Recognition of the Rubisco small subunit by a nanobody

A surface built from a helix, a strand and several loops poses a mixed chemical problem: a binder must cover aromatic and aliphatic groups while providing for the charges and backbone amides among them. The target here is the small subunit of ribulose bisphosphate carboxylase from Pseudomonadota, and the binder is a nanobody. All structures and verdicts on binding are computed, and none has been checked by experiment.

Target sequence: MLDIQDYPGPAPKRFEALSYLPQLSDDEIRKQIAYCAEQGWDCVIEHTEPENANTDYWYMWKLPLFGQRDVDAILAEAELCARQHPEHHVRISANDRYRQVTAFSLVVRRAA

Starting nanobody: EVQLVESGGGLVQAGGSLRLSCVASGIPVGRYIMAWYRQPPGNERDWVATILLGGTRYADSVKGRFTVSRDNAKNTLYLQMNSLEPEDTATYYCWDNVYDIWGQGTLVTVSS

Structure prediction before any mutation:
Amino acid sequence: MLDIQDYPGPAPKRFEALSYLPQLSDDEIRKQIAYCAEQGWDCVIEHTEPENANTDYWYMWKLPLFGQRDVDAILAEAELCARQHPEHHVRISANDRYRQVTAFSLVVRRAA
Amino acid sequence: EVQLVESGGGLVQAGGSLRLSCVASGIPVGRYIMAWYRQPPGNERDWVATILLGGTRYADSVKGRFTVSRDNAKNTLYLQMNSLEPEDTATYYCWDNVYDIWGQGTLVTVSS
Repeated sequence: MLDIQDYPGPAPKRFEALSYLPQLSDDEIRKQIAYCAEQGWDCVIEHTEPENANTDYWYMWKLPLFGQRDVDAILAEAELCARQHPEHHVRISANDRYRQVTAFSLVVRRAA
Repeated sequence: EVQLVESGGGLVQAGGSLRLSCVASGIPVGRYIMAWYRQPPGNERDWVATILLGGTRYADSVKGRFTVSRDNAKNTLYLQMNSLEPEDTATYYCWDNVYDIWGQGTLVTVSS
């Protein structure tokens, strides 16, 4: 990958969003999630088969993380989802409770 | 259905400017991470710029010369390209993180 400082071969995979966005570091992903939490949006982890990825109807991983503002806690859930569903894409969606919409989505892992 | 359509490419002399557009349908431009890539003739596709919630990122080769922005009313992503150099000659594509889709591309040719 261009511009990713370390892209180790056999080391554990980084979130797949980084493989498409070589200048988007783990820190930048964290800033996006922090921004969502600061807006008062509720993050939820979602996952699905690659064949279903072009739809809005992904499976919910557990429940929305209502009121969660700890970025590490949110990413830990996304990582756990990715490990338990190695064949699925994983995204973090942030829902605006007031407007009743998904205000942001970020795919953090794409399955092979 | 989600679709991205680029336009605004053309022939321009070195030192000139162009503004590329990416019109999105089926997704709201303001809610997703989107990016511009380019493919120089005979070469691989290279990352150019990313628009995030609350920020932008640029490849070093275009930093200070290119600006990515969005217009939510027109559901359009823009790439303003200034101080163009012959090395900027490429087909330019826009990309969406959530749906992993690309437009058809728009050709930019920068002459000496």

Numbering is sequential along each chain and follows no antibody scheme. Each step makes replacements in the nanobody and is compared with the reference, the best design up to that point.

The first step is V98A in CDR3, where valine rests against target Ser105 and hydrogen-bonds through its backbone to target Arg110. The result is a predicted loss, with no reliable binding geometry. Alanine keeps the backbone, so reduced side-chain packing may be responsible.

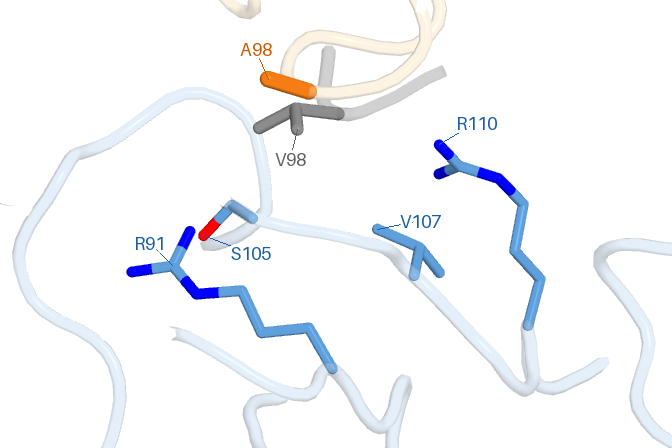
V98A near target Ser105 and Arg110, with the old side chain gray, the new one orange and target residues blue. In every panel, a dashed line is a polar contact in that particular model; the description keeps to bonds found in a majority of the models.

R31Q+N97D+Y99H spans CDR1 and CDR3. Arg31 and Asn97 bond to the target backbone at Thr102 and Val107, respectively, and Tyr99 to target Asp56. The variant is predicted to bind more weakly and cannot be placed with confidence. Three polar contacts are disturbed together, so their shares are unknown.

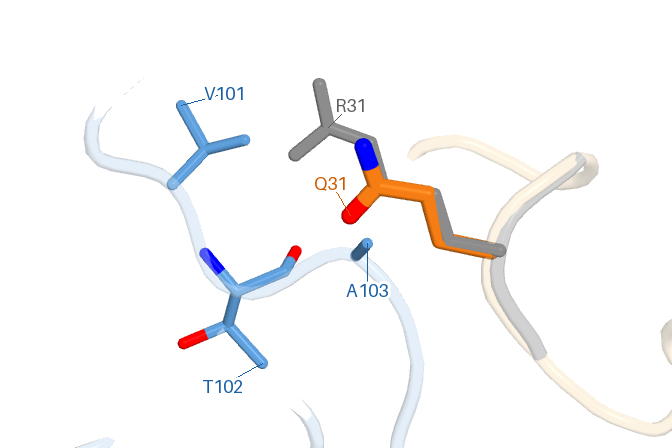
R31Q beside target Val101, Thr102 and Ala103.

N97I alters only the asparagine bonded to the target's Val107 backbone. It is predicted to be harmful, leaving the pose uncertain. A hydrocarbon side chain cannot supply that hydrogen bond, which plausibly explains the loss.

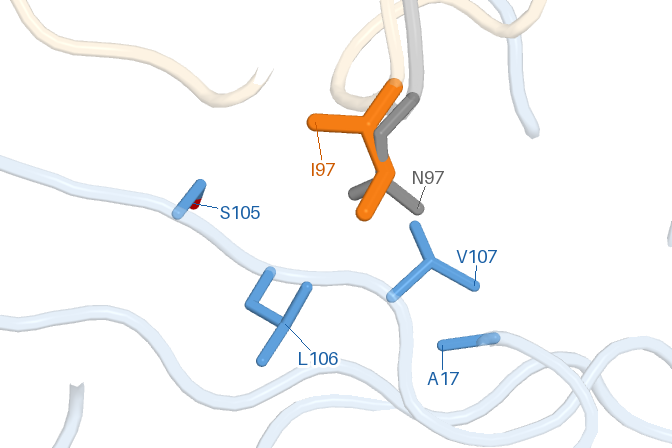
N97I near target Ser105, Leu106 and Val107.

In R31K+Y32H+V98A, the outgoing arginine touches target Thr102 and Ala103, while the tyrosine and valine both lie against target Ser105. This is a predicted gain and becomes the reference. The nanobody shifts: Lys31 meets target Trp41, Ala98 meets target Ala103, and His32 grazes target Arg99. The binder's Pro28, Ile33 and Leu53 also add contacts. Since V98A alone is a predicted loss, the benefit probably depends on one or both CDR1 replacements.

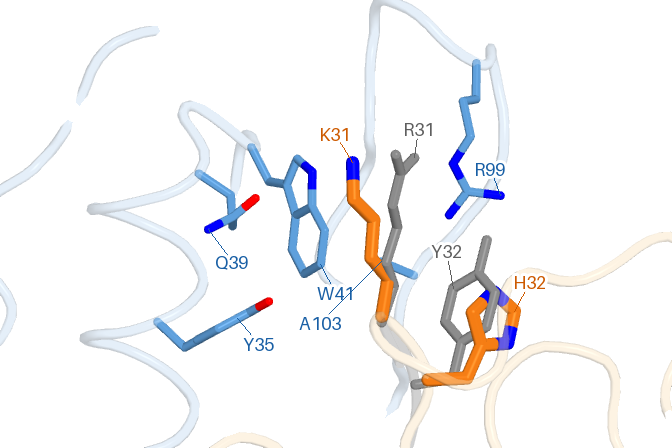
R31K and Y32H near target Tyr35, Trp41, Arg99 and Ala103.

Next comes I33L+L52S+N97S. Ile33 in CDR1 covers target Gln32, Phe104 and Leu106; Leu52 in CDR2 covers target Leu24, Glu28 and Gln32; and Asn97 now bonds to the target's Ser105 backbone. A large predicted loss follows, without a dependable pose. Serine may be too small and polar to stand in for Leu52, although the other replacements could contribute.

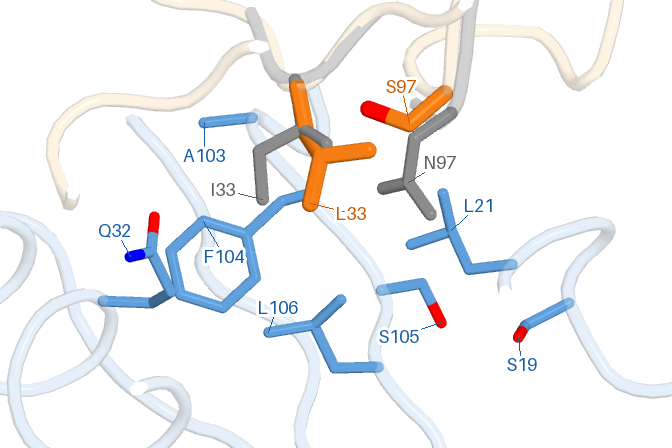
I33L and N97S near target Leu21, Phe104, Ser105 and Leu106.

P28S+R57L+A98T replaces a proline against target Arg99, a CDR2 arginine paired with target Glu28, and an alanine against target Ala103. The variant is a much poorer predicted binder, and its placement is unresolved. One likely cost is the salt bridge, which leucine cannot form.

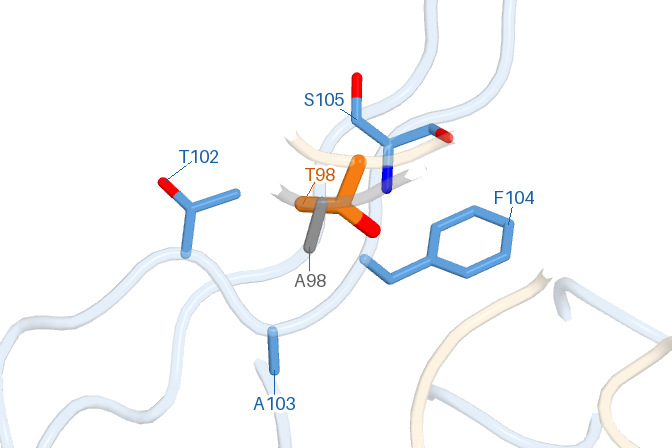
A98T beside target Thr102, Ala103 and Phe104.

L52F concerns the leucine lying between target Leu24, Glu28 and Gln32. It is predicted to bind far more weakly, and no credible complex emerges. Both side chains are hydrophobic, so the difficulty is probably fitting a larger, rigid ring into this space.

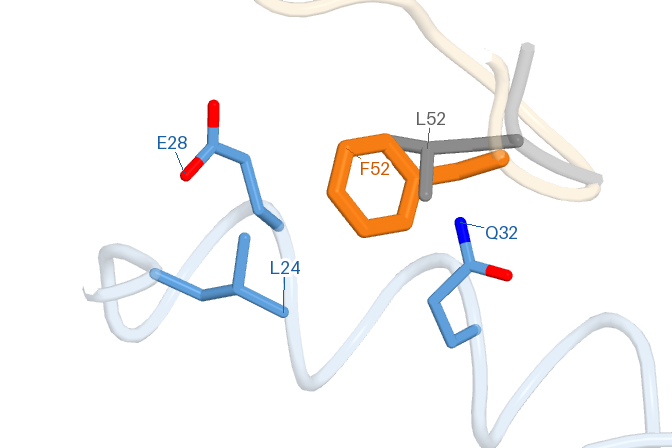
L52F among target Leu24, Glu28 and Gln32.

In R57P+Y99H+D100E, the original arginine bonds to target Glu28 and the Gln23 backbone, the tyrosine skims target Val101, and the aspartate lies on target Tyr20. The combination is predicted to be very harmful and yields no trustworthy pose. Proline removes the charge and constrains the backbone, making it a reasonable but unproven culprit.

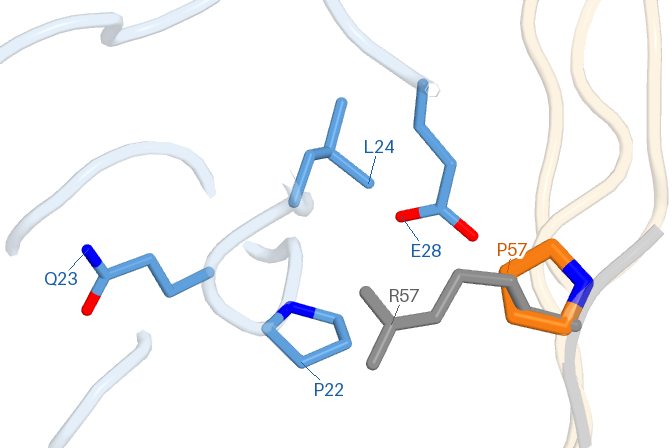
R57P near target Pro22, Gln23, Leu24 and Glu28.

H32E+A98L+Y99L alters three modest contacts: His32 brushes target Arg99 and Ala103, Ala98 rests on target Ala103, and Tyr99 grazes target Val101. The outcome is a predicted loss. Leu98 spreads over the target strand from Thr102 to Phe104, but the binder's Glu32 and Leu99 find no stable partner. The pose moves, and contacts lost by Pro28, Ile33 and Leu52 of the binder may outweigh the new packing.

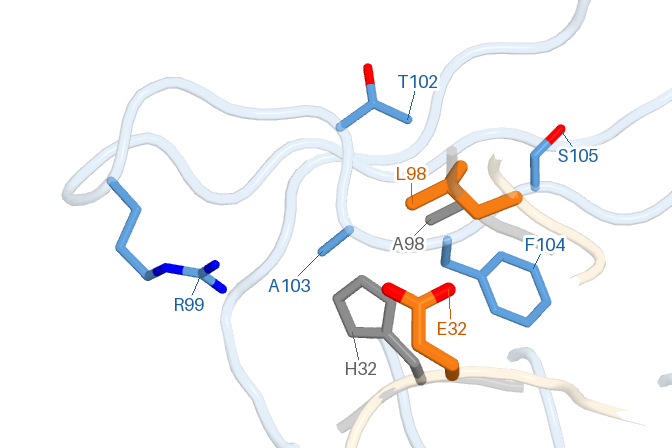
A98L and H32E near target Arg99, Thr102, Ala103 and Phe104.

I33R+L52R+L53Q replaces three aliphatic residues that together cover target Leu24, Tyr35, Trp41, Phe104 and Leu106. Predicted binding is far weaker, with no settled orientation. Burying two charges and an amide against this nonpolar surface would presumably cost much in lost hydration.

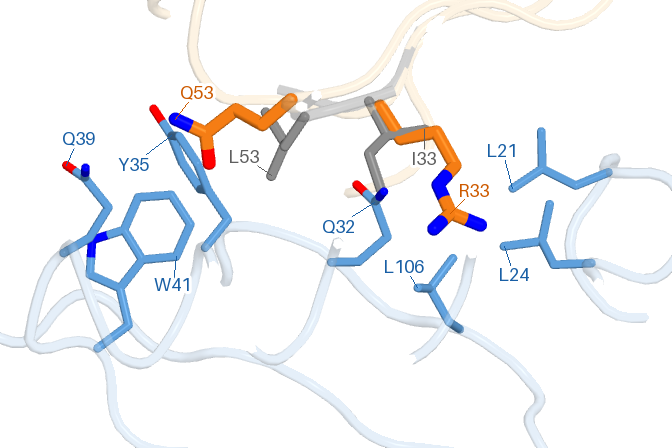
I33R and L53Q near target Leu21, Gln32, Tyr35 and Trp41.

For L53I+A98L+Y99H, the leucine starts against target Tyr35, Trp41 and Phe104, the alanine against target Ala103, and the tyrosine just within reach of target Val101. The step is predicted to be about neutral, and the reference stays. Ile53 keeps target Tyr35 and a backbone bond to target Gln32 but loses the other two rings, while His99 has no lasting contact. Broader strand coverage by Leu98 may compensate.

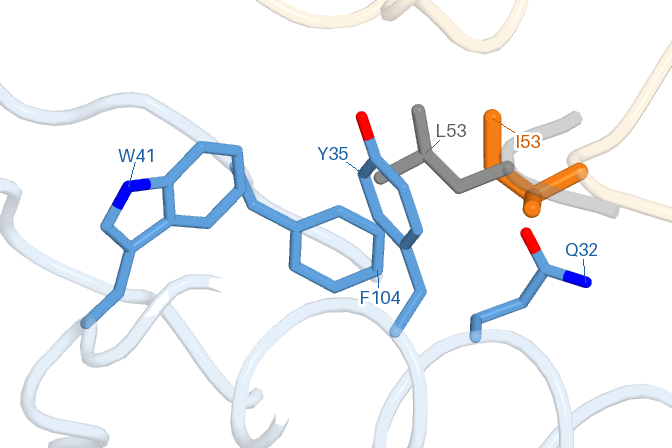
L53I among target Gln32, Tyr35, Trp41 and Phe104.

P28D+I33L+N97L changes the proline on target Arg99, the isoleucine on target Phe104 and Leu106, and the asparagine bonded to the target's Ser105 backbone. It brings a large predicted loss and an undetermined pose. As with N97I, a lost hydrogen bond may contribute, but no replacement is isolated here.

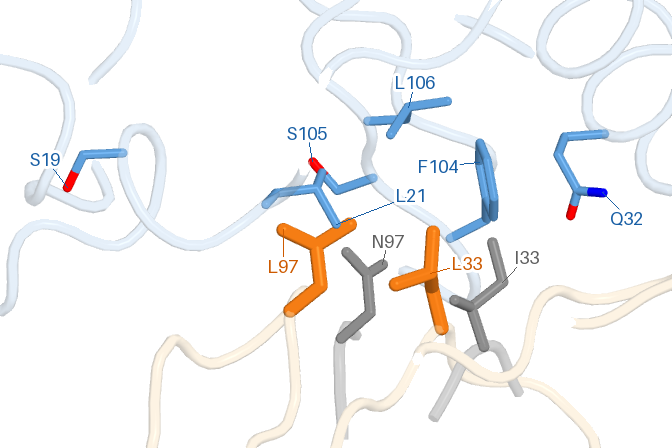
N97L and I33L near target Phe104, Ser105 and Leu106.

G54V acts on a CDR2 glycine that only brushes Lys31 and Gln32 of the target helix. The variant is predicted to bind more tightly and becomes the reference. Valine lies against target Lys31 and Tyr35, and its backbone bonds to target Gln32. Filling unused space along the helix seems to outweigh the few contacts lost as the pose adjusts.

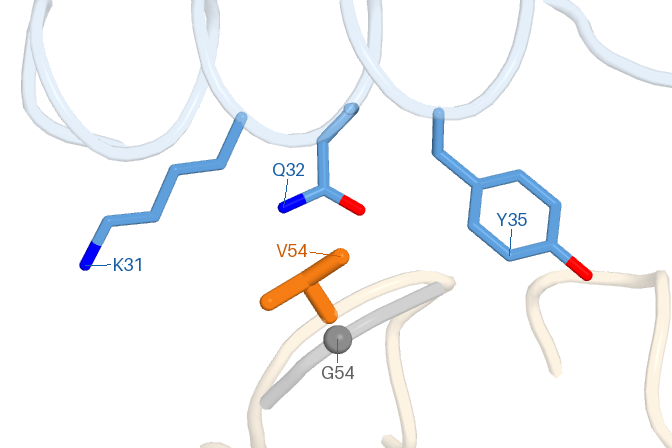
G54V beside target Lys31, Gln32 and Tyr35.

In G30L+L53D+N97E, the CDR1 glycine lightly touches target Tyr35, the leucine contacts target Gln32, Tyr35 and Phe104, and the asparagine bonds to the target's Ser105 backbone. This is a far poorer predicted binder, lacking a convincing pose. A carboxylate among aromatic rings is one likely penalty, and crowding at position 30 is another.

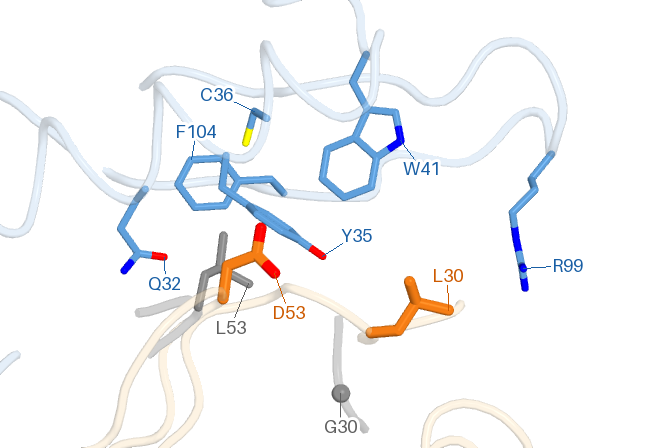
L53D and G30L near target Gln32, Tyr35, Trp41 and Phe104.

D100N involves a CDR3 aspartate now only glancing off target Ala17 and Tyr20. It is predicted to be harmless but no improvement, so it is not kept. Asn100 settles on target Tyr20, while the binder's Thr50 loses target Leu21. The negative charge appears dispensable in this pose.

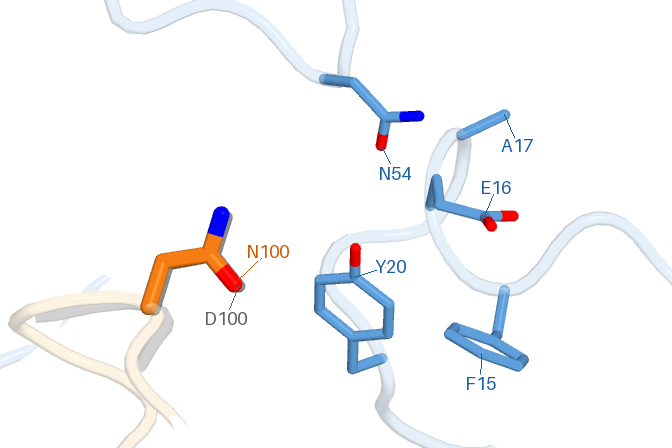
D100N near target Ala17 and Tyr20.

V54Q+R57K+A98V replaces the valine on target Lys31 and Tyr35, the arginine on target Pro22 and Glu28, and the alanine on target Ala103. The combination is predicted to be helpful and becomes the reference. Gln54 and Val98 keep their predecessors' partners. Lys57 preserves the salt bridge and adds packing on target Leu24 and a bond to the target's Gln23 backbone, although the binder's Asn97 loses its hydrogen bond. The lysine's fit may explain the gain, but it is not tested alone.

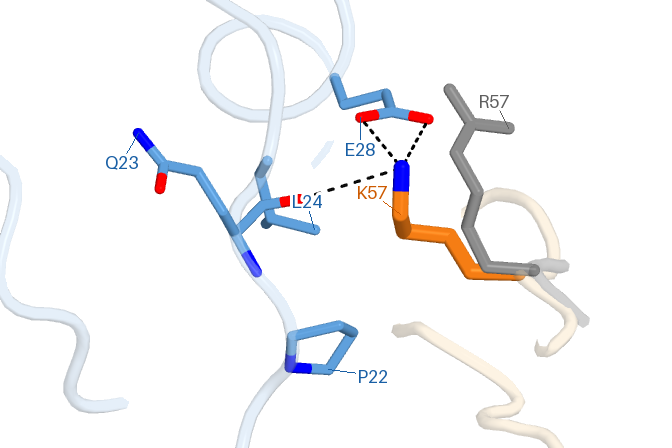
R57K among target Pro22, Gln23, Leu24 and Glu28.

L53I+W95A+Y99L alters the leucine on the target's three aromatic rings, the CDR3 tryptophan on target Tyr20, and the tyrosine skimming target Val101. A large predicted loss results. In a different pose, Ile53 retains the rings but loses its backbone bond, Ala95 merely grazes target Ala17, and Leu99 bonds to the target's Asn54 backbone. Removing the tryptophan is the leading suspect, since the other two replacements appear separately in steps that fare less badly.

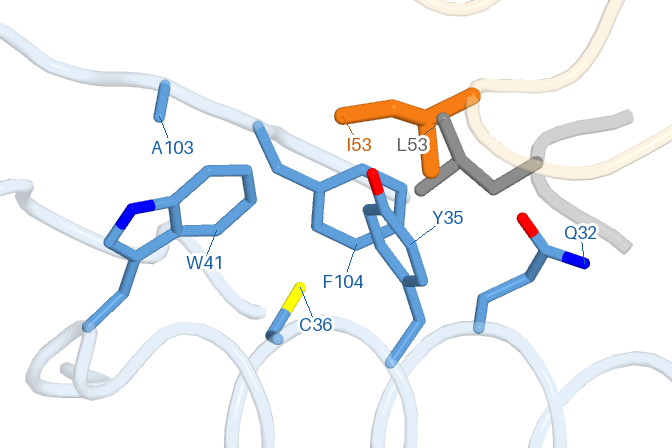
L53I near target Gln32, Tyr35, Trp41 and Phe104.

The best design overall is the reference set by V54Q+R57K+A98V. It differs from the start by R31K+Y32H+G54Q+R57K, with position 98 back to valine, and is a far better predicted binder with a confidently modelled interface.

Final nanobody: EVQLVESGGGLVQAGGSLRLSCVASGIPVGKHIMAWYRQPPGNERDWVATILLQGTKYADSVKGRFTVSRDNAKNTLYLQMNSLEPEDTATYYCWDNVYDIWGQGTLVTVSS

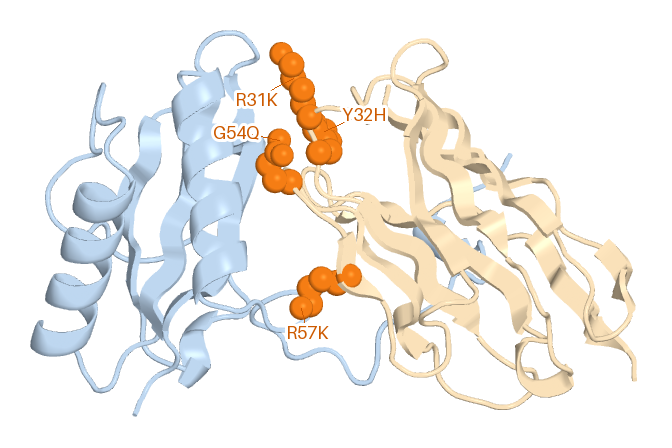
The final complex, with the target pale blue, the binder pale orange and side chains that differ from the start as orange spheres.

For this target, the predictions favor aliphatic side chains at binder positions 33, 52 and 53, covering target Leu21, Leu24, Tyr35, Trp41 and Phe104. They favor valine or glutamine over glycine at 54, along the helix, and a positive charge at 57, facing target Glu28. Lys31 and His32 of the binder are favored as a pair, reaching target Trp41 and Arg99. Trp95 and framework Tyr37 engage target Tyr20, and Asn97 is best retained, although its final role is unclear. Position 100 accepts aspartate or its amide. The clearest replacements to avoid are phenylalanine at 52 and isoleucine at 97. On the evidence of combined replacements only, the predictions also disfavor polar or charged groups in the aliphatic cluster, loss of the charge at 57, and truncation of Trp95.